# Fitting a minibinder to the sheet and helices of RsfS

This site on the bacterial ribosomal silencing factor RsfS poses a problem of mixed chemistry. Aliphatic and aromatic side chains lie across a β-sheet and the neighbouring helices, with acidic residues among and around them. A binder has to cover the nonpolar surface while leaving those carboxylates either water or a polar partner.

Target sequence: MARKQKASSQPTAEALLALVEQSLDDNKADDIKVIPLEGKSDIADFMVVASGTSGRRLDSITEHLLGRLKTAGVKGMHAEGRQSGEWVLVDAGDVIVHLFRPEFREHYAIEKLWEAEFSNRVSQEAWPA

Starting minibinder, 63 residues: MSRRERKLVPAKAKSEKEFEKIVEEYIKESKKKPYLLSILMDGILFEFYLRGGEIVDSFPAPL

Computed backbone of the complex, before any changes:
């Protein structure tokens, strides 16, 4: 049998999601929402949205998340917006994480304004030539 | 693997015209490298995967 090199393989999307959820919960992120993207988009397998009470909390949550994922062997992670104090985006490939201050997340809550009308404008199928 | 090579861009748009300009700009830039473009407008988060000068995939996400 050939030697096997299994020590640092990438997690599955489900294992990655579990690590993300555990890290966010352990670091006291609030209102964690998981959006499965199967059947909706190929951008990722899951989107996760959560809140932190301040810009420094957002950065601390981000730092611990990136560290946990690095320890688990995730490669090619990117984070943007750590200095904004409002919105941090972590791209872990199969899982995308958005971290917001609560006041900015509530501002961006879209149940009252989510209409097929706008999503159709972004969709190629909704705008006949 | 292809998801690991994309450049991550959060952006805010104040109007549909600005939204369209941002998308057009990054479609052009995506001829050089892939992008994951996340645009906030009017309380809606829009995700675009842009590669090779095309929108490969997109979806709106409620927050």
């Amino acid at each position: 049998m050939a030697r096997k090199q299994k020590a640092s393989s990438q997690p599955t999307a489900e294992a990655l999601l579990a690590l993300v959820e555990q890290s966010l919960d352990d670091n006291k992120a609030d209102d964690i929402k998981v959006i499965p993207l199967e059947g909706k988009s190929d951008i990722a397998d899951f989107m996760v949205v959560a809140s932190g009470t301040s810009g420094r909390r957002l950065d601390s949550i981000t730092e611990h998340l990136l560290g946990r994922l690095k320890t688990a062997g995730v490669k090619g992670m990117h984070a943007e917006g750590r200095q904004s104090g409002e919105w941090v985006l972590v791209d872990a490939g199969d899982v995308i994480v958005h971290l917001f201050r609560p006041e900015f997340r509530e501002h961006y809550a879209i149940e009252k304004l989510w209409e097929a009308e706008f999503s159709n404008r972004v969709s190629q199928e909704a705008w006949p030539a | 693997m292809s998801r690991r090579e994309r450049k991550l861009v959060p952006a805010k748009a104040k109007s549909e015209k600005e939204f369209e300009k941002i998308v057009e700009e990054y479609i052009k830039e995506s001829k050089k490298k892939p992008y994951l473009l996340s645009i906030l407008m009017d309380g809606i988060l829009f995700e675009f995967y842009l590669r090779g000068g095309e929108i490969v995939d997109s979806f709106p996400a409620p927050l």

All structures and outcomes here are computed, and none has been checked by experiment. Each design is made from the best design so far and compared with it, and its replacements are carried forward only if it ranks better.

## D57L

Binder D57, in strand 4, hydrogen-bonds to target S41 and the backbone of target D42, despite lying near that residue's negative charge. Leucine is predicted to weaken binding greatly, and the model cannot place the binder reliably. The hydrogen bonds probably outweigh any repulsion.

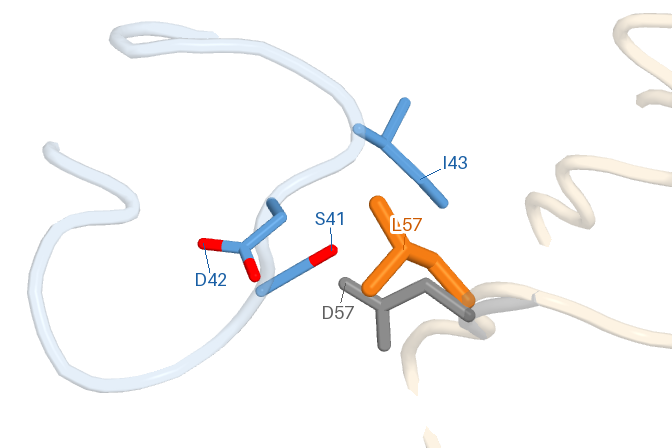
D57L laid onto the earlier pose, with the old side chain gray, the new one orange, and target S41, D42 and I43 blue. Throughout, dashed lines are the polar contacts of just the one model drawn; some don't hold up in repeat predictions, and the text doesn't count them.

## D42L

The binder's own D42, in the loop between strands 2 and 3, has no lasting contact with RsfS. With leucine here, the design ranks far worse and finds no dependable pose. Lost contacts cannot explain this, but the turn may need a polar residue.

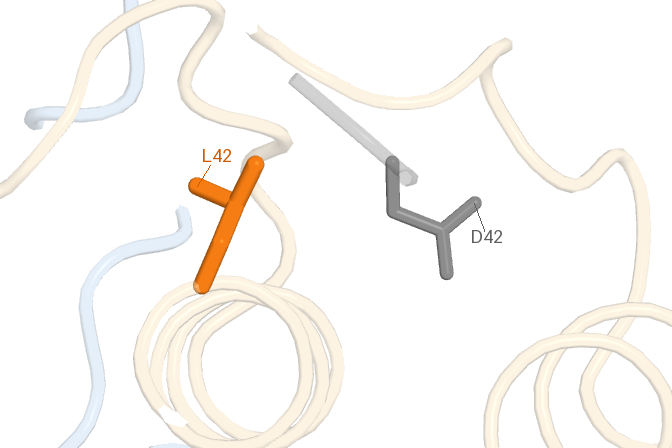
D42L laid onto the earlier pose, with no target residue near enough to draw.

## G43N

Next along the binder loop, G43 only grazes target H107 through I110. Asparagine leaves predicted binding essentially unchanged. It brushes target F104 and E106 instead, apparently adding little, and glycine stays.

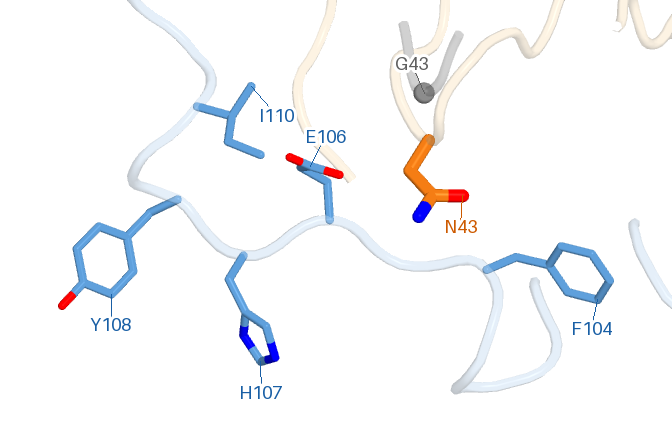
G43N beside target F104, E106, H107, Y108 and I110.

## G43L

The same lightly engaged glycine now becomes leucine. By the model, this design is far less likely to bind, and no credible complex emerges. Glycine and asparagine both adopt turn conformations that are costly for leucine, so backbone geometry is a plausible cause.

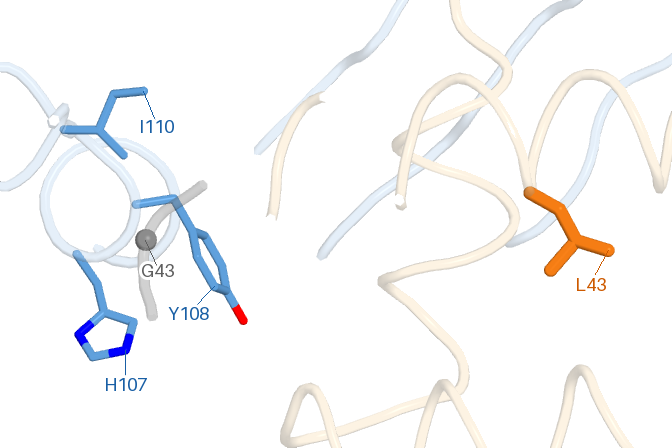
G43L laid onto the earlier pose near target H107, Y108 and I110.

## L63F

The binder's last residue, L63, rests against target F100 and Y108, with a hydrogen bond from its backbone to target R105. Phenylalanine ranks about the same and is not kept. It holds no persistent contact, which suggests that the interface depends little on this terminus.

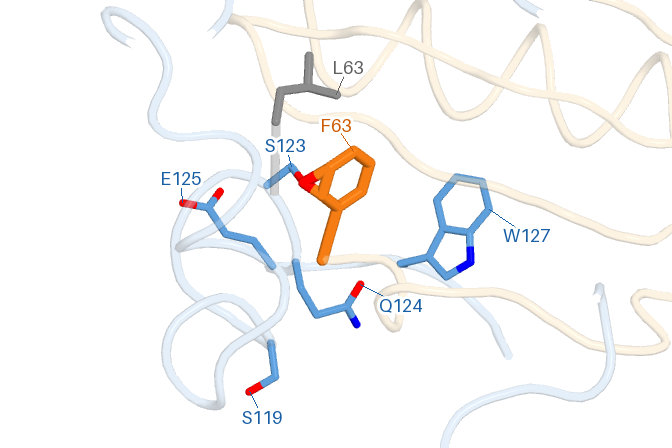
L63F, with the old binder laid onto the new pose, near target S119, S123, Q124, E125 and W127.

## P10L

In binder strand 1, P10 lies against target E80 and W87. Replacing it with leucine is predicted to strengthen binding greatly, and this becomes the best design so far. L10 keeps both partners and reaches target L89, while binder K12 and E16 gain packing against target F104 and F118, respectively. Leucine probably covers the sheet more fully, and it restores a backbone NH that may steady the strand.

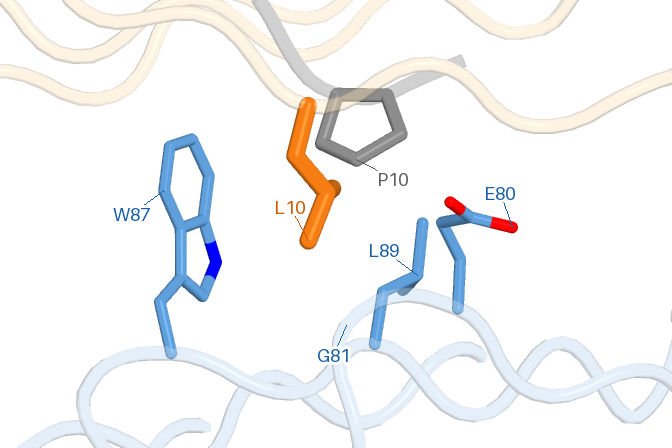
P10L with target E80, G81, W87 and L89.

## L36A

Binder L36, in strand 2, now makes only glancing contact with target I43, L89, D91 and I96. Trimming it to alanine gives a much poorer predicted binder. A36 has no steady reach to the target, so even the loosely fitted leucine seems to fill useful space.

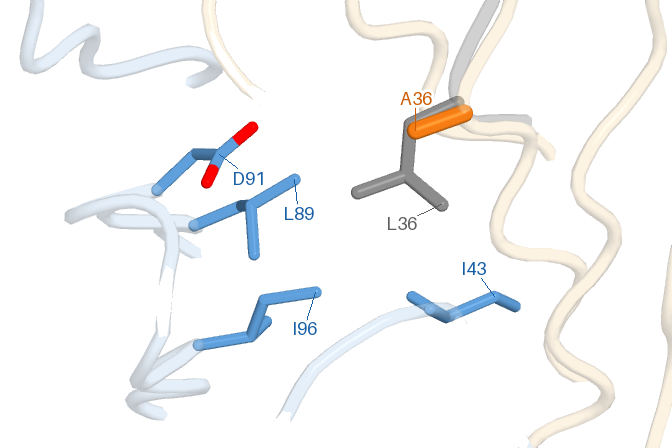
L36A facing target I43, L89, D91 and I96.

## S58I

Binder S58, in strand 4, skims target K40, S41, I43, V122 and S123. The isoleucine design ranks better, and S58I is carried forward with P10L. The new side chain settles against target V122, probably turning a marginal polar contact into useful hydrophobic burial on the helix.

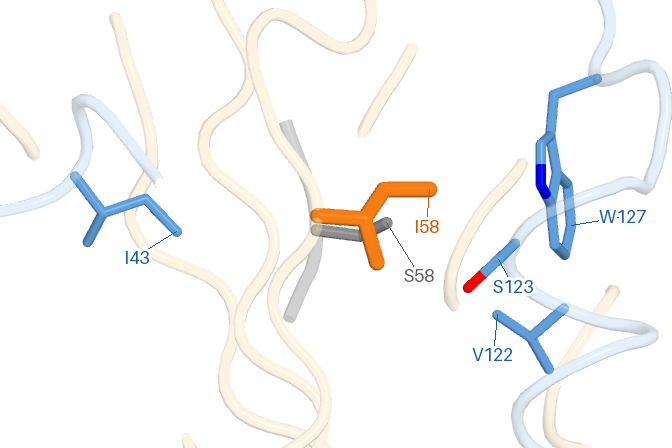
S58I with target I43, V122, S123 and W127.

## R3K + L36F + L40R + F46L

Binder R3, in the N-terminal loop, forms salt bridges with target D45 and D94. In the binder's sheet, L36 meets target I96, L40 covers target W87 and F104, and F46 lies on target F118, S119 and V122. Together, the replacements are predicted to weaken binding sharply.

The pose shifts and K3 has no stable partner. F36 spreads onto target I43, M47 and L89, R40 pairs with target E86, and L46 trades target V122 for E115. Losing the R3 salt bridges and putting charge on an aromatic patch could both hurt, but this design cannot separate the causes.

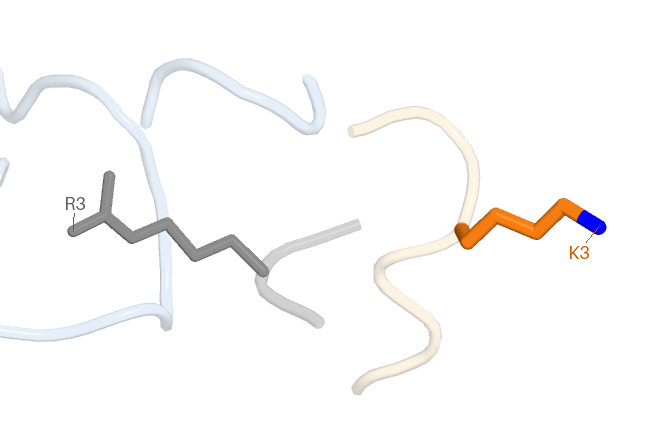
R3K, with the old binder laid onto the new pose and no target residue within drawing distance.

## D42E

Binder D42, still without a steady partner, is lengthened to glutamate. The ranking hardly moves, so aspartate stays. E42 reaches target E115 but also nears the negative charges of that residue and target E111, so packing and repulsion may cancel.

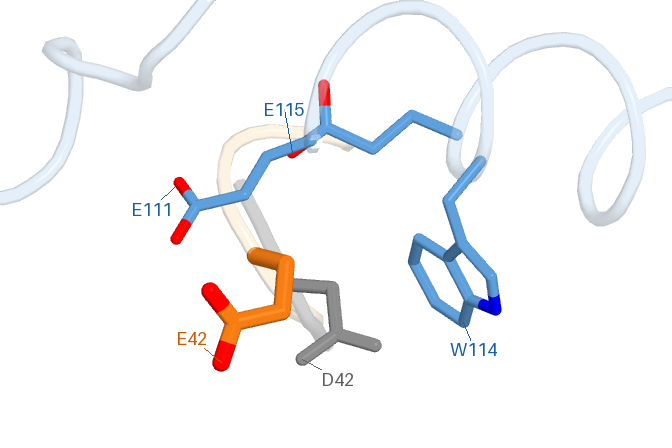
D42E near target E111, W114 and E115.

## K28E + L36M + D42E + P62E

Binder K28, in the helix, and D42 have no regular target contact. Binder L36 touches target I96, and P62, in strand 4, hydrogen-bonds through its backbone to target K33. The combination is a better predicted binder, and all four replacements are kept.

M36 contacts target I43, L89, D91 and I96, E42 meets target E115, and E62 preserves the backbone bond, while E28 stays off the interface. Flexible methionine fitting an uneven surface is an attractive explanation, though its contribution is not isolated.

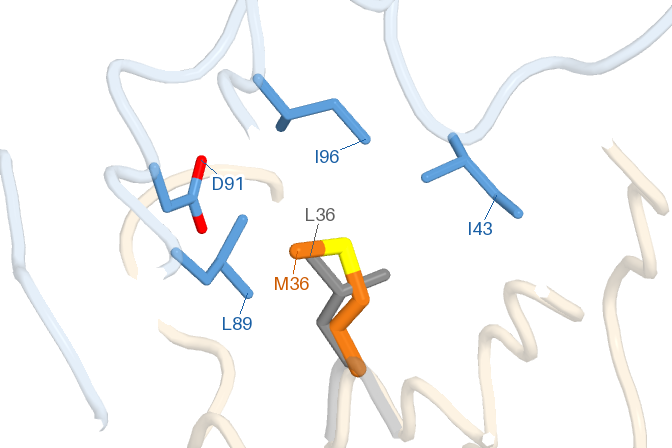
L36M among target I43, L89, D91 and I96.

## A11L + I39Q + E42D + G43I

Binder strand residues A11 and I39 sit at the fringe of target W87. In the binder's turn, E42 touches target E115, and G43 grazes target F104 and H107. This set ranks far worse, with no trustworthy pose. Isoleucine at 43 may strain the turn, as leucine seemed to, although the other replacements could contribute.

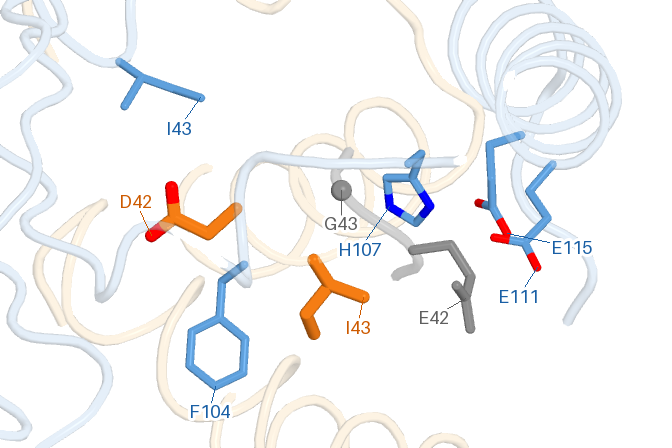
E42D + G43I laid onto the earlier pose, with target I43, F104, H107, E111 and E115.

## L40R

Binder L40, in strand 2, now nestles against target W87, F100 and F104. Arginine alone makes binding much less likely, by the model. The binder shifts, and R40 forms a salt bridge with target E86 and a hydrogen bond with target Y108. These apparently cannot repay the lost packing in the aromatic cluster, which may also account for part of the earlier result involving L40R.

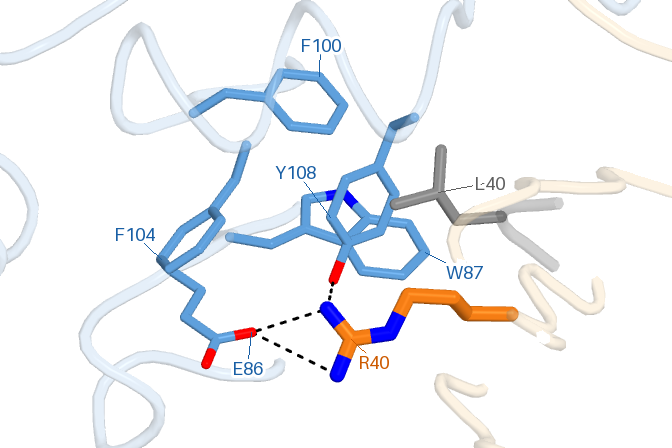
L40R with target E86, W87, F100, F104 and Y108.

## R3W

Besides pairing with target D45 and D94, binder R3 hydrogen-bonds to the backbone of target D42 and I43 and lies against target A44 and G93. Tryptophan is predicted to weaken binding. W3 finds no lasting partner, presumably because an indole cannot reproduce arginine's charged network. Binder R4 picks up target D94 and the I43 backbone, which may cushion the loss.

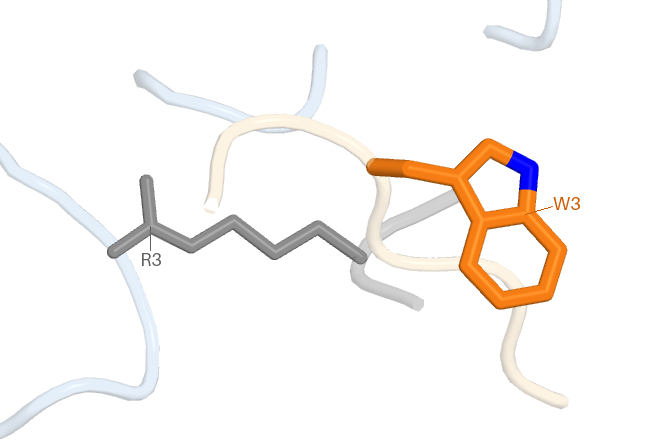
R3W, with the old binder laid onto the new pose and no target residue close enough to show.

## M36L + E47L + F59Y + A61I

Binder M36 spans target I43, L89, D91 and I96, while E47, in strand 3, hydrogen-bonds to target H98 and touches target M47 and I96. In binder strand 4, F59 covers target I35, L37, K40, S41 and M47, and A61 just reaches target I35 and M47. The result is a far poorer predicted binder.

L47 and I61 both find nonpolar partners, but the bond to target H98 is gone. L36 retains only target I96, and Y59 only target I35 and L37. The added hydrocarbon probably fails to offset these losses, though no single replacement can be blamed.

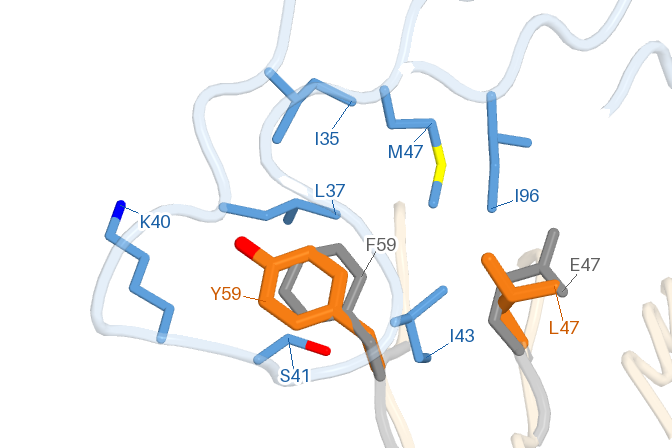
F59Y + E47L with target I35, L37, K40, S41, I43, M47 and I96.

## L10A + A11V + E16Q + F59M

Binder L10 sits on target E80, W87 and L89, with A11 at the edge of that tryptophan. In the binder helix, E16 touches target F118 and pairs with target R121, while binder F59 covers the patch around target L37. Predicted binding falls steeply, and the model settles on no reliable arrangement. Reduced packing and the removal of a salt bridge are likely contributors, in unknown proportions.

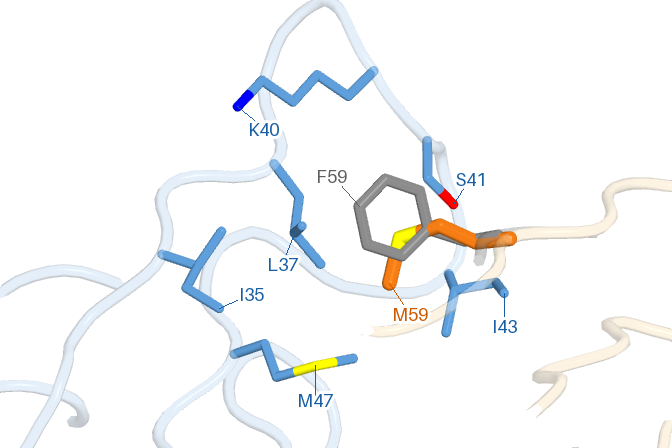
F59M with target I35, L37, K40, S41, I43 and M47.

## R6E + E24G + I27L + L45A

Binder loop residue R6 pairs with target D91 and hydrogen-bonds to the backbone of target I43 and G93. In the binder helix, E24 brushes target P128 and A129, and I27 brushes target W127. Binder L45, in strand 3, lies on target M47, W87 and H98. The design ranks far worse and cannot be placed with confidence. Charge reversal beside an aspartate, a gap over the sheet and a helix loosened by glycine are all possible causes.

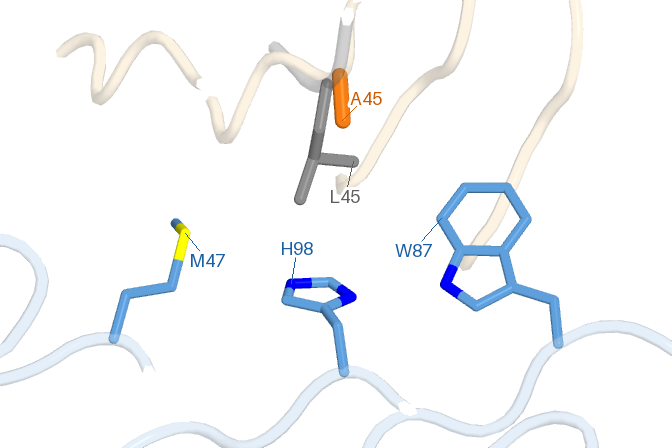
L45A laid onto the earlier pose, facing target M47, W87 and H98.

## M36L + E42D + D57S + E62P

Three binder positions revert: M36 from its patch around target I96, E42 from beside target E115, and E62 from beside target K33. Binder D57, hydrogen-bonded to target S41 and the D42 backbone, becomes serine. By the model, this design is less likely to bind.

Binder D42 and P62 keep their respective partners, but L36 holds only target I43, and S57 scarcely reaches the target loop. Lost hydrogen bonds at 57 would fit the D57L result, although the reversions may share the cost.

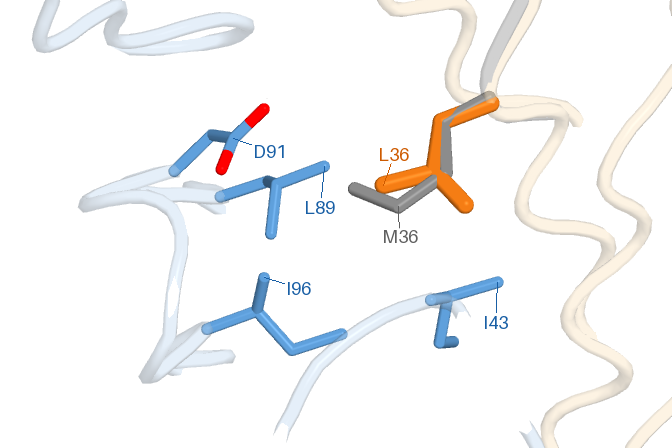
M36L with target I43, L89, D91 and I96.

## P10L + K28E + L36M + D42E + S58I + P62E

The best design overall carries these six replacements. It ranks far better than the starting minibinder, and its interface is predicted with confidence.

Final sequence: MSRRERKLVLAKAKSEKEFEKIVEEYIEESKKKPYMLSILMEGILFEFYLRGGEIVDIFPAEL

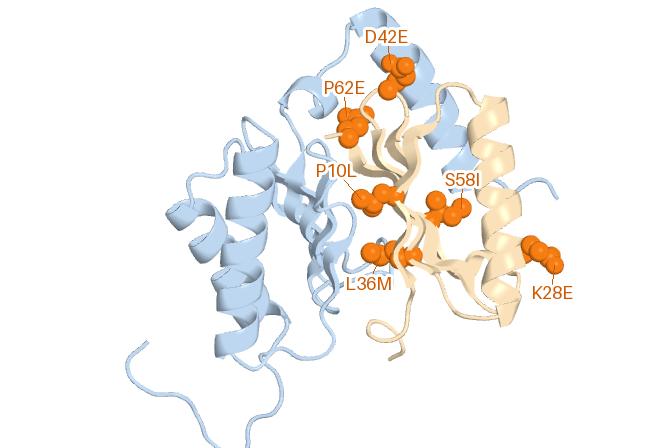
The whole final complex, with RsfS pale blue, the binder pale orange, and side chains that differ from the start as orange spheres.

## What RsfS wants from a binder

The predictions favor a well-filled nonpolar centre. Single replacements support leucine at binder position 10 over target W87 and L89, leucine at 40 in the aromatic cluster, and isoleucine at 58 against target V122. Position 36 needs more bulk than alanine offers, with methionine in the best design. Binder L45, F46 and F59 complete this surface, though they were changed only in combinations.

Around that centre, the predictions favor specific polar partners: arginine at binder position 3 for target D45 and D94, and aspartate at 57 for the loop at target S41. The modelled contacts also argue, less directly, for keeping binder R6, E16 and E47 opposite target D91, R121 and H98, respectively.

The binder's turn does best with an acidic residue at 42 and glycine or asparagine at 43. The changes to avoid, by the model, are bulky aliphatic residues in that turn, arginine in the aromatic cluster, and hydrophobic side chains in place of those that hydrogen-bond to the target's acidic loops.